# Substitutions in an antibody Fv against a bacterial protein

The target was a bacterial carboxymuconolactone decarboxylase-like domain-containing protein.

Target sequence: MARIPLIEQRNQVEPGGEAAFDLIAESRGKVLGPFAALLHSPELAGRTAHLGAYIRFESGLSGEIRELAILTVARQMDCRYEWAMHVPLARKAGVREEAIIAIRAHRAPAGLTDDEAQIVGYVSQLLASHRVDEETYRALEARLGLRALVELTATAGYYGMIACTLNAFDVMPGPADERLPV

Starting Fv, numbered sequentially along each chain: VH: EVQLVESGGGLVKPGGSLRLSCAASGFLFEYYSFNWVRQAPGKGLEWVSSIKVFDDTTYYPDSLKGRFTISRDSAKNSLYLQMNSLRADDTAVYYCARTFRIEKPEYVLAPKYWGQGTLVTVSS VL: QPVLTQPPSVSGAPGQRITISCTGSSSIIGAGNYVHWYQQLPGTAPKLLIYGNDERPSGVPDRFSGSKSGTSASLAITGLQAEDEADYYCQSRLGRNKLIFTFGTGTKVTVL

Predicted complex (target, then binder):
Amino acid sequence: MARIPLIEQRNQVEPGGEAAFDLIAESRGKVLGPFAALLHSPELAGRTAHLGAYIRFESGLSGEIRELAILTVARQMDCRYEWAMHVPLARKAGVREEAIIAIRAHRAPAGLTDDEAQIVGYVSQLLASHRVDEETYRALEARLGLRALVELTATAGYYGMIACTLNAFDVMPGPADERLPV
Amino acid sequence: EVQLVESGGGLVKPGGSLRLSCAASGFLFEYYSFNWVRQAPGKGLEWVSSIKVFDDTTYYPDSLKGRFTISRDSAKNSLYLQMNSLRADDTAVYYCARTFRIEKPEYVLAPKYWGQGTLVTVSS
Amino acid sequence: QPVLTQPPSVSGAPGQRITISCTGSSSIIGAGNYVHWYQQLPGTAPKLLIYGNDERPSGVPDRFSGSKSGTSASLAITGLQAEDEADYYCQSRLGRNKLIFTFGTGTKVTVL
Repeated sequence: MARIPLIEQRNQVEPGGEAAFDLIAESRGKVLGPFAALLHSPELAGRTAHLGAYIRFESGLSGEIRELAILTVARQMDCRYEWAMHVPLARKAGVREEAIIAIRAHRAPAGLTDDEAQIVGYVSQLLASHRVDEETYRALEARLGLRALVELTATAGYYGMIACTLNAFDVMPGPADERLPV
Repeated sequence: EVQLVESGGGLVKPGGSLRLSCAASGFLFEYYSFNWVRQAPGKGLEWVSSIKVFDDTTYYPDSLKGRFTISRDSAKNSLYLQMNSLRADDTAVYYCARTFRIEKPEYVLAPKYWGQGTLVTVSS
Repeated sequence: QPVLTQPPSVSGAPGQRITISCTGSSSIIGAGNYVHWYQQLPGTAPKLLIYGNDERPSGVPDRFSGSKSGTSASLAITGLQAEDEADYYCQSRLGRNKLIFTFGTGTKVTVL
């Protein structure tokens, strides 16, 4: 299924990589997904997980904004695994179902509130055209402030890197998970 | 395996100073938060100080602010507690503790793993 | 100033069930803060026994269980054994917007 062996058990990591495995496993009980691939390079995996912990738990972004950004990255990168894992988290964070449907179907900004469209538009422009237009940039800077805008941008980049890992190594969601048509 | 080993305890006169150390091994030191907790003889557990992962923000109860300072040196995998202006009621076993991994904000400074403790006695 | 109140002692015969209460205010336990429990055997450091109200770390027997309701949390020990004779502490944070922690007053468990 995946192109590489997935490191999901502590005894599968190379000697000296056990502390990185333990760091990643502590909150989940299991190592799955992108980290099971990244743990072929334990120091890289640990540093990636630490950055991810900041983005998920220390950033000033609301959970709603963060999950909107992540779903947009998953859609733009056609990352089935990232989509499947984050749809339930987005619902829990208060993302409207209509927004999820719109992002999934490439209908944004149709079906989005103005606030949602700013986030989705920012991340879409950044990933697709690699520049953000003046109107979108100024609206989000005014709404979020500079620190949160930097954190939003970094969140898009971080999950872009995660999507690259998942896609390059063909890490797929389970058959019962949320689907993303590609 | 997570290991925390305190040292630097001993006998000190009132008004004196002492620096405790906590040597850590078996985990990636810089990625966690830490606590000091003390226990006076025959008494319960009392939180003393915390240092938070990422930016090293420090926390103290109001009663200890200004006298005690927590710090760490990630290059040495070591946590420290500087104690100044010591009083007889600072006599206790001092434990260092590592927190949970930062995966739920509610747990961020709660102790998960504990050292064996080091005894500080403040007496004339 | 003490915020989490526990009974000073609880006793039981081998094989019995005992409970230890941990009572706080609506601004602590009732504010949705998680409660953790620590066991301290005589002459040793505290050890995490229960976290997140009701989760057991690996290696803790299932005869230990935790619960929370309203402004109170409880640790239950079923099938009480001689080695359970220890001090037990609950722990929670002092407010939703502060990273300040407090321990309960402590409970000595005696096995008769």

All structures were predicted, and each verdict on binding was computed from them rather than measured.

## CDR-H1 and the base of CDR-H3

In step 1, heavy-chain Y31L was predicted to diminish binding sharply. In the starting design, this CDR-H1 tyrosine lay against target L23 and H50, both in helices. With leucine, the antibody could not be placed reliably on the target, suggesting that hydrophobicity alone could not replace the ring.

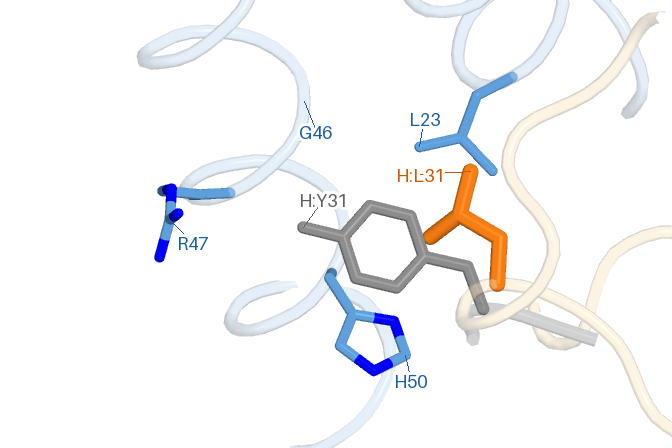
Heavy-chain Y31L is overlaid on the earlier pose, with the old side chain gray, the new one orange, and target L23, G46, R47 and H50 blue. Throughout, dashed lines are the polar contacts of just the one model drawn; the text counts only contacts that most of the models share.

Step 2, heavy-chain F27G + R98F + I102V, also greatly diminished predicted binding. Heavy-chain R98 had formed a salt bridge with target E26, whereas heavy-chain F27 only grazed target A19 and heavy-chain I102 had no steady partner. No dependable complex emerged. Losing the charge pair was a plausible cause, although glycine might also have loosened CDR-H1.

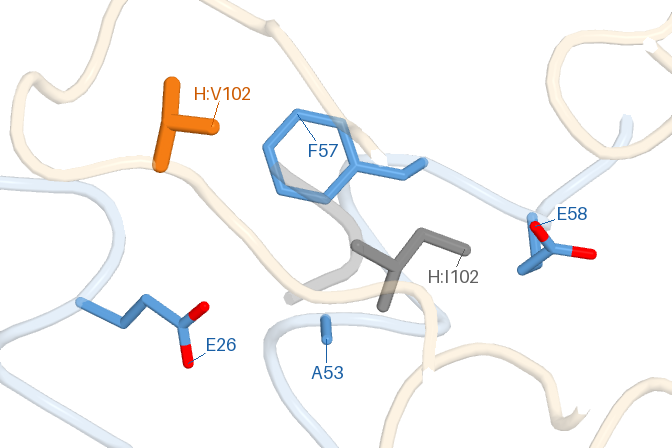
Heavy-chain I102V is overlaid on the earlier pose, with target E26, A53, F57 and E58.

Modelled binding diminished with heavy-chain Y32G in step 3. The tyrosine had rested on target L23 and hydrogen-bonded to target E26, and glycine kept neither contact. Heavy-chain Y31, I102 and Y107 gained contacts with target R47, S27 and E58, respectively, but these apparently did not compensate.

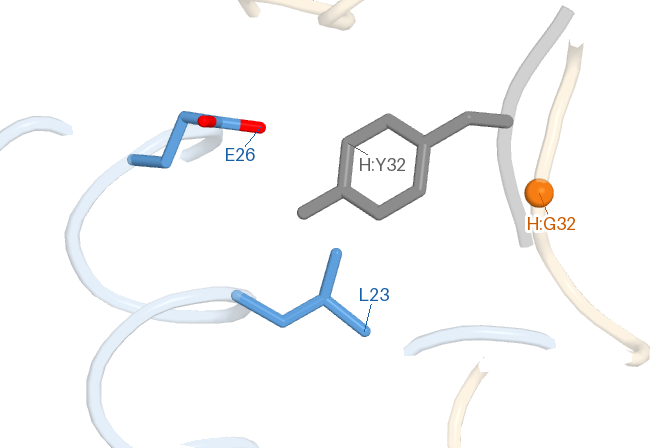
Heavy-chain Y32G is shown with target L23 and E26.

## The aromatic residues around target H50

Step 4 introduced heavy-chain Y31V, which was predicted to diminish binding severely. The modelled complex became uncertain. Short, branched valine probably could not span target L23 and H50 as tyrosine had.

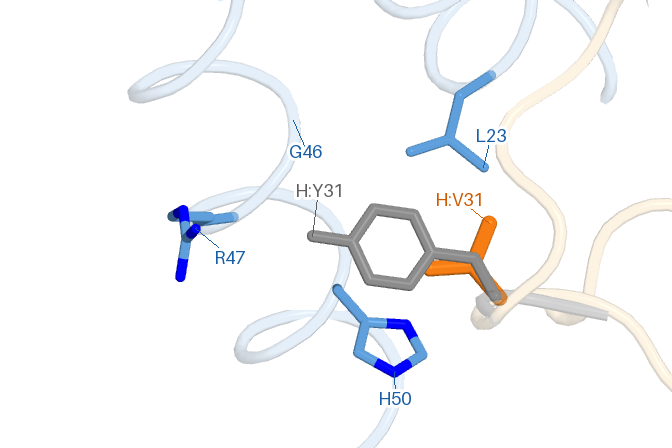
Heavy-chain Y31V is superimposed on the earlier pose beside target L23, G46, R47 and H50.

In step 5, heavy-chain F54N in CDR-H2 diminished computed binding by a wide margin. Phenylalanine had nestled against target H50, A53, Y54 and E58, while the asparagine variant had no reliable placement. A small polar amide was presumably a poor replacement for a broad nonpolar face.

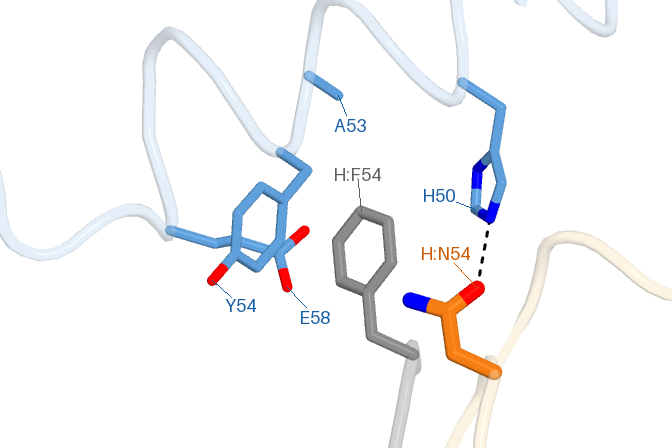
Heavy-chain F54N appears with target H50, A53, Y54 and E58.

Heavy-chain Y31N, in step 6, was expected to diminish binding greatly. No trustworthy arrangement replaced the packing against target L23 and H50. Asparagine can form hydrogen bonds, as tyrosine can, but polarity without the ring seemed insufficient.

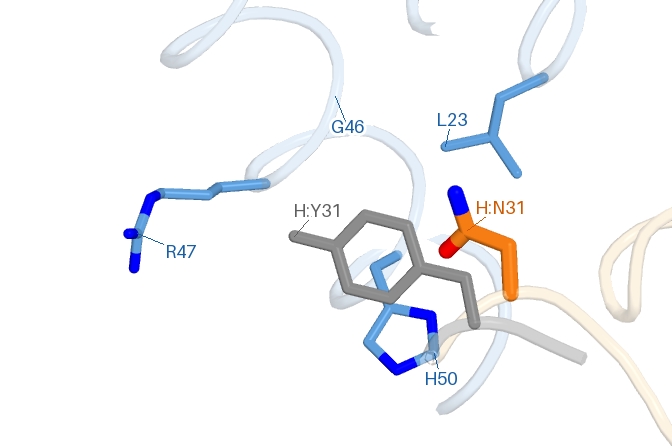
Heavy-chain Y31N is overlaid on the earlier pose near target L23, G46, R47 and H50.

Step 7 made heavy-chain Y31F, and predicted binding diminished steeply. Removing only the hydroxyl left the antibody's position unresolved. That implied a role for the hydroxyl, although tyrosine's packing against target L23 and H50 did not explain it.

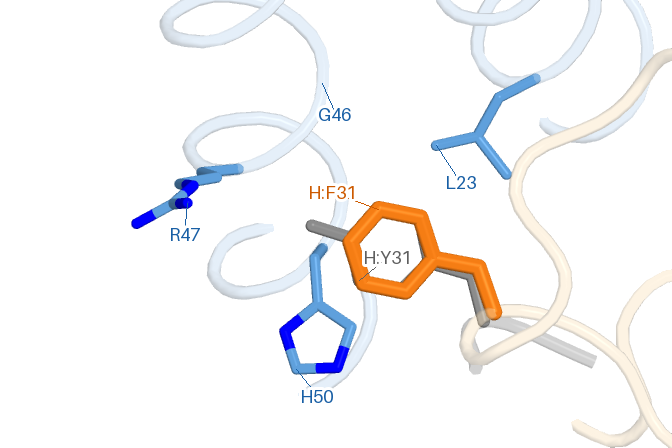
Heavy-chain Y31F is drawn with target L23, G46, R47 and H50.

With heavy-chain Y31W in step 8, modelled binding was again much diminished. No convincing complex formed, perhaps because the larger indole fitted poorly against target L23 and H50. Together, the substitutions at this position suggested a need for tyrosine's particular combination of shape and polarity.

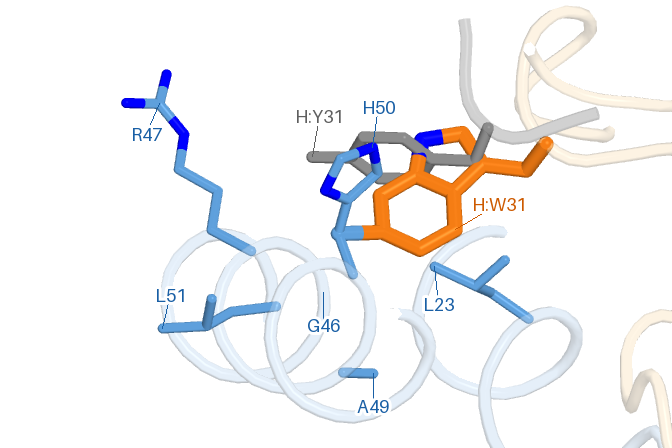
Heavy-chain Y31W is shown among target L23, G46, R47, A49, H50 and L51.

## CDR-H3 and its surroundings

In step 9, heavy-chain P105D was predicted to boost binding. Proline had made no lasting target contact, whereas aspartate formed a salt bridge with target K92. The gain plausibly came from adding a charge pair at an unused position, though removing proline might also have relaxed the loop. This variant replaced the starting design as the running best.

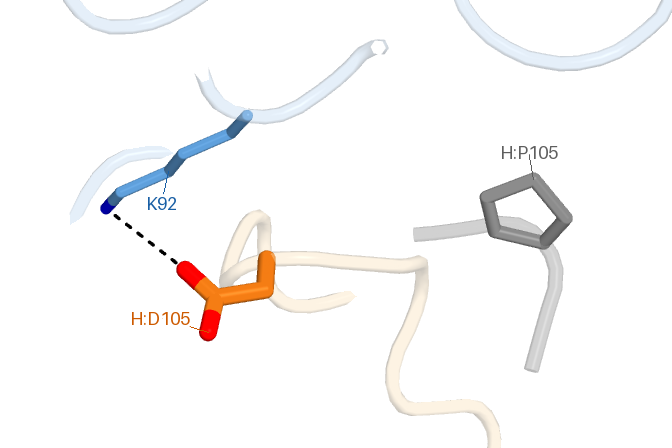
Heavy-chain P105D appears with target K92, with the old binder laid onto the new pose.

Step 10 combined heavy-chain Y31L + E103P + D105W and strongly diminished predicted binding. In the running best, heavy-chain E103 made a backbone hydrogen bond with target S27, salt bridges with target R28 and R56, and packing contacts that included target F57. Proline lacked both the charge and the backbone NH, and tryptophan could not form a salt bridge with target K92. The variant had no reliable pose, but heavy-chain Y31L had done that alone, so the cost of the other substitutions remained unknown.

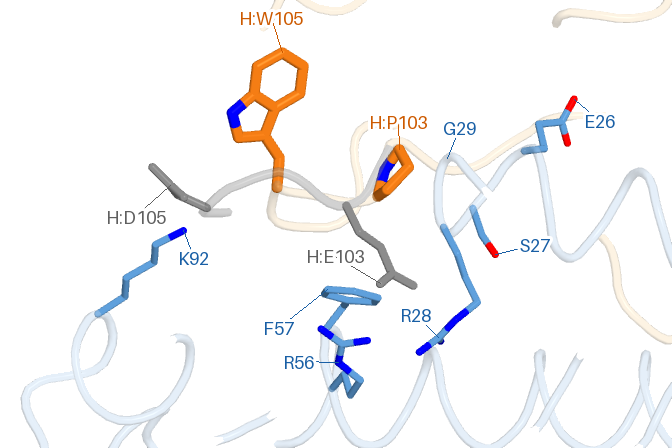
Heavy-chain E103P + D105W is shown with target E26, S27, R28, G29, R56, F57 and K92.

Computed binding was also greatly diminished in step 11, by heavy-chain R101P + D105F + Y107E. The first two substitutions removed salt bridges to target E58 and K92. The third replaced a tyrosine that had leaned on target F57 and hydrogen-bonded to the backbone of target A53. The resulting complex was too uncertain to interpret, and no single substitution could be blamed.

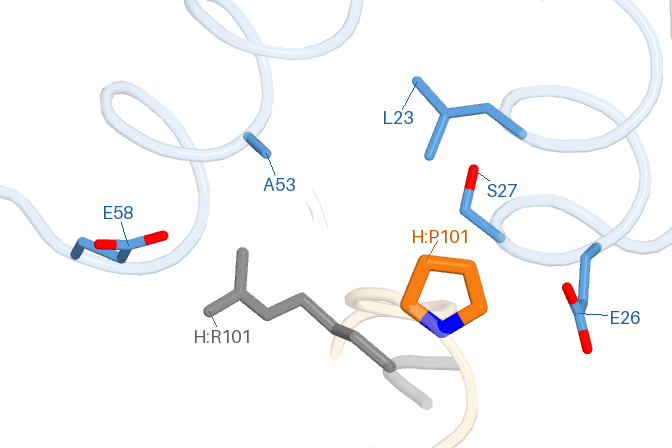
Heavy-chain R101P is drawn with target L23, E26, S27, A53 and E58.

## The helical surface from target H50 to E58

Step 12, heavy-chain F54Y, left predicted binding essentially unchanged. Tyrosine still packed against target H50, Y54 and E58, lost the contact with target A53, and added hydrogen bonds to the backbone of target H50 and Y54. Those bonds may only have repaid the cost of taking the hydroxyl out of water. The substitution was not carried forward from this step.

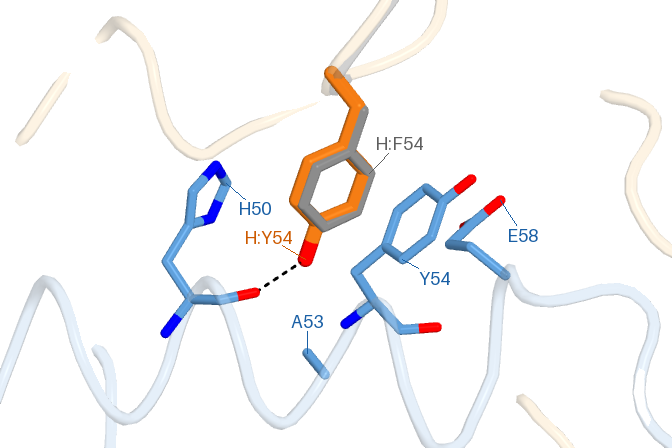
Heavy-chain F54Y appears beside target H50, A53, Y54 and E58.

Heavy-chain Y107L boosted modelled binding in step 13 and joined the running best. Leucine kept the packing against target F57 but gave up the hydrogen bond to target A53, suggesting that a nonpolar contact sufficed here. Elsewhere, heavy-chain R101 gained packing against target L23 and a hydrogen bond to target H50. Heavy-chain K112 paired with target E26, while heavy-chain D105 lost its salt bridge. The benefit might therefore have come from a resettling of CDR-H3.

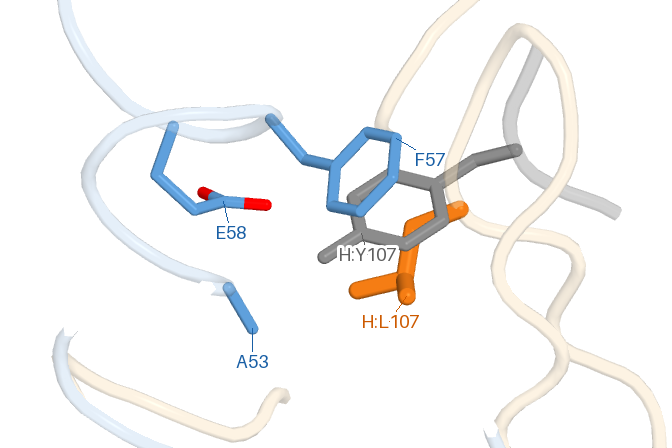
Heavy-chain Y107L is shown with target A53, F57 and E58.

In step 14, heavy-chain K52R + heavy-chain F54Y + light-chain N97Y was predicted to diminish binding drastically. The CDR-H2 lysine had formed a salt bridge with target E58, which arginine scarcely reached, and the new heavy-chain tyrosine packed only against target H50. Light-chain position 97, in CDR-L3, merely brushed the target before and after. Heavy-chain D105 regained its salt bridge, but heavy-chain L28 lost target A20 and heavy-chain R101 lost target L23 and H50. Arginine's bulkier end may have displaced CDR-H2, although that substitution was never tested alone.

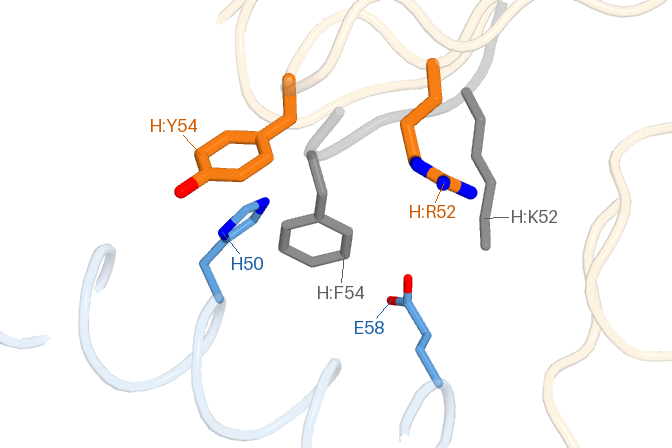
Heavy-chain K52R + F54Y appears with target H50 and E58, with the old binder laid onto the new pose.

In step 15, heavy-chain F54Y + heavy-chain F100I + light-chain N97Y was predicted to boost binding, and all three entered the running best. The CDR-H3 isoleucine packed against target E26, which phenylalanine had only skimmed. Heavy-chain Y54 hydrogen-bonded to the backbone of target H50 and Y54, while light-chain Y97 just grazed target F57. Heavy-chain D105 recovered target K92, although heavy-chain R101 lost target L23 and H50, and heavy-chain E103 lost its salt bridge to target R28. The isoleucine was a plausible contributor, but the credit could not be divided.

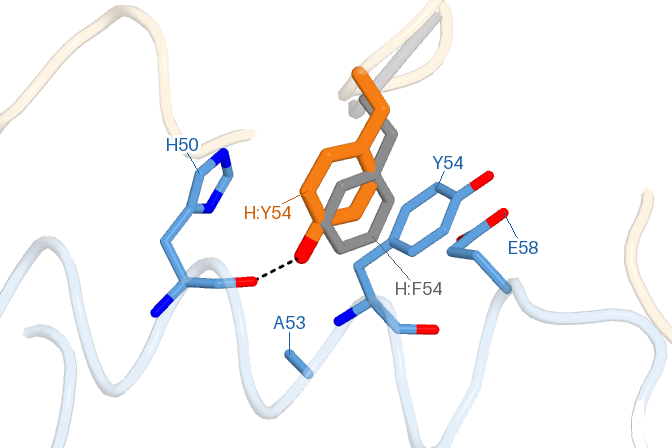
Heavy-chain F54Y is drawn against target H50, A53, Y54 and E58.

## The patch around target L23

Step 16, heavy-chain Y31P + Y32W + R101K, heavily diminished expected binding. Both tyrosines had covered target L23, with heavy-chain Y31 also meeting target G46 and H50, while the arginine only brushed target E26, S27 and A53. The variant could not be positioned with confidence. Disruption of CDR-H1 would fit the earlier single substitutions, but this combination did not isolate it.

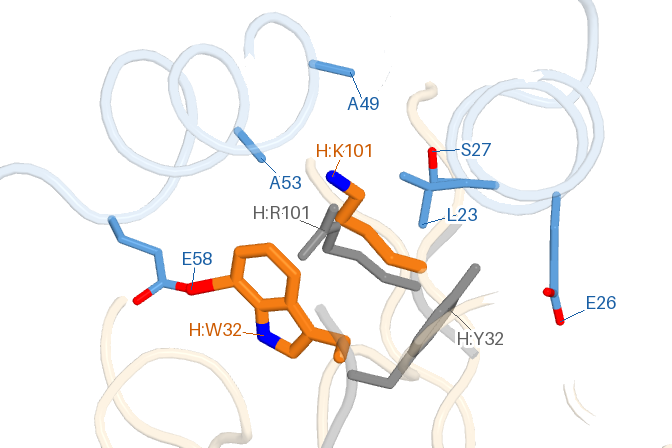
Heavy-chain Y32W + R101K is shown with target L23, E26, S27, A49, A53 and E58.

## The whole interface

The best design came from step 15 and carried heavy-chain F54Y + F100I + P105D + Y107L with light-chain N97Y. Its interface was confidently modelled, and its predicted binding was far better than that of the starting design.

Final sequence: VH: EVQLVESGGGLVKPGGSLRLSCAASGFLFEYYSFNWVRQAPGKGLEWVSSIKVYDDTTYYPDSLKGRFTISRDSAKNSLYLQMNSLRADDTAVYYCARTIRIEKDELVLAPKYWGQGTLVTVSS VL: QPVLTQPPSVSGAPGQRITISCTGSSSIIGAGNYVHWYQQLPGTAPKLLIYGNDERPSGVPDRFSGSKSGTSASLAITGLQAEDEADYYCQSRLGRYKLIFTFGTGTKVTVL

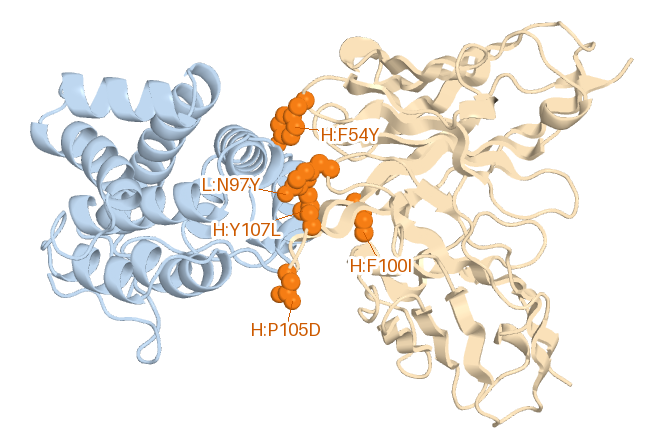
The final complex is shown with the target pale blue, the binder pale orange and the side chains that differ from the start as orange spheres.

The predictions favored aromatic side chains against the target's helices: tyrosines at heavy-chain 31 and 32 over target L23, and phenylalanine or tyrosine at heavy-chain 54 beside target H50. Aliphatic heavy-chain L28, I100 and L107 added packing against target A19 and A20, E26, and F57, respectively. The favored design also matched charges, pairing heavy-chain K52 and R98 with target E58 and E26, and heavy-chain E103 and D105 with target R56 and K92.

The predictions disfavored every replacement tried for heavy-chain Y31, even phenylalanine, as well as glycine at heavy-chain 32 and asparagine at heavy-chain 54. Combinations that replaced salt-bridging residues or put proline into the contacting loops also fared poorly, though the share of each substitution remained uncertain.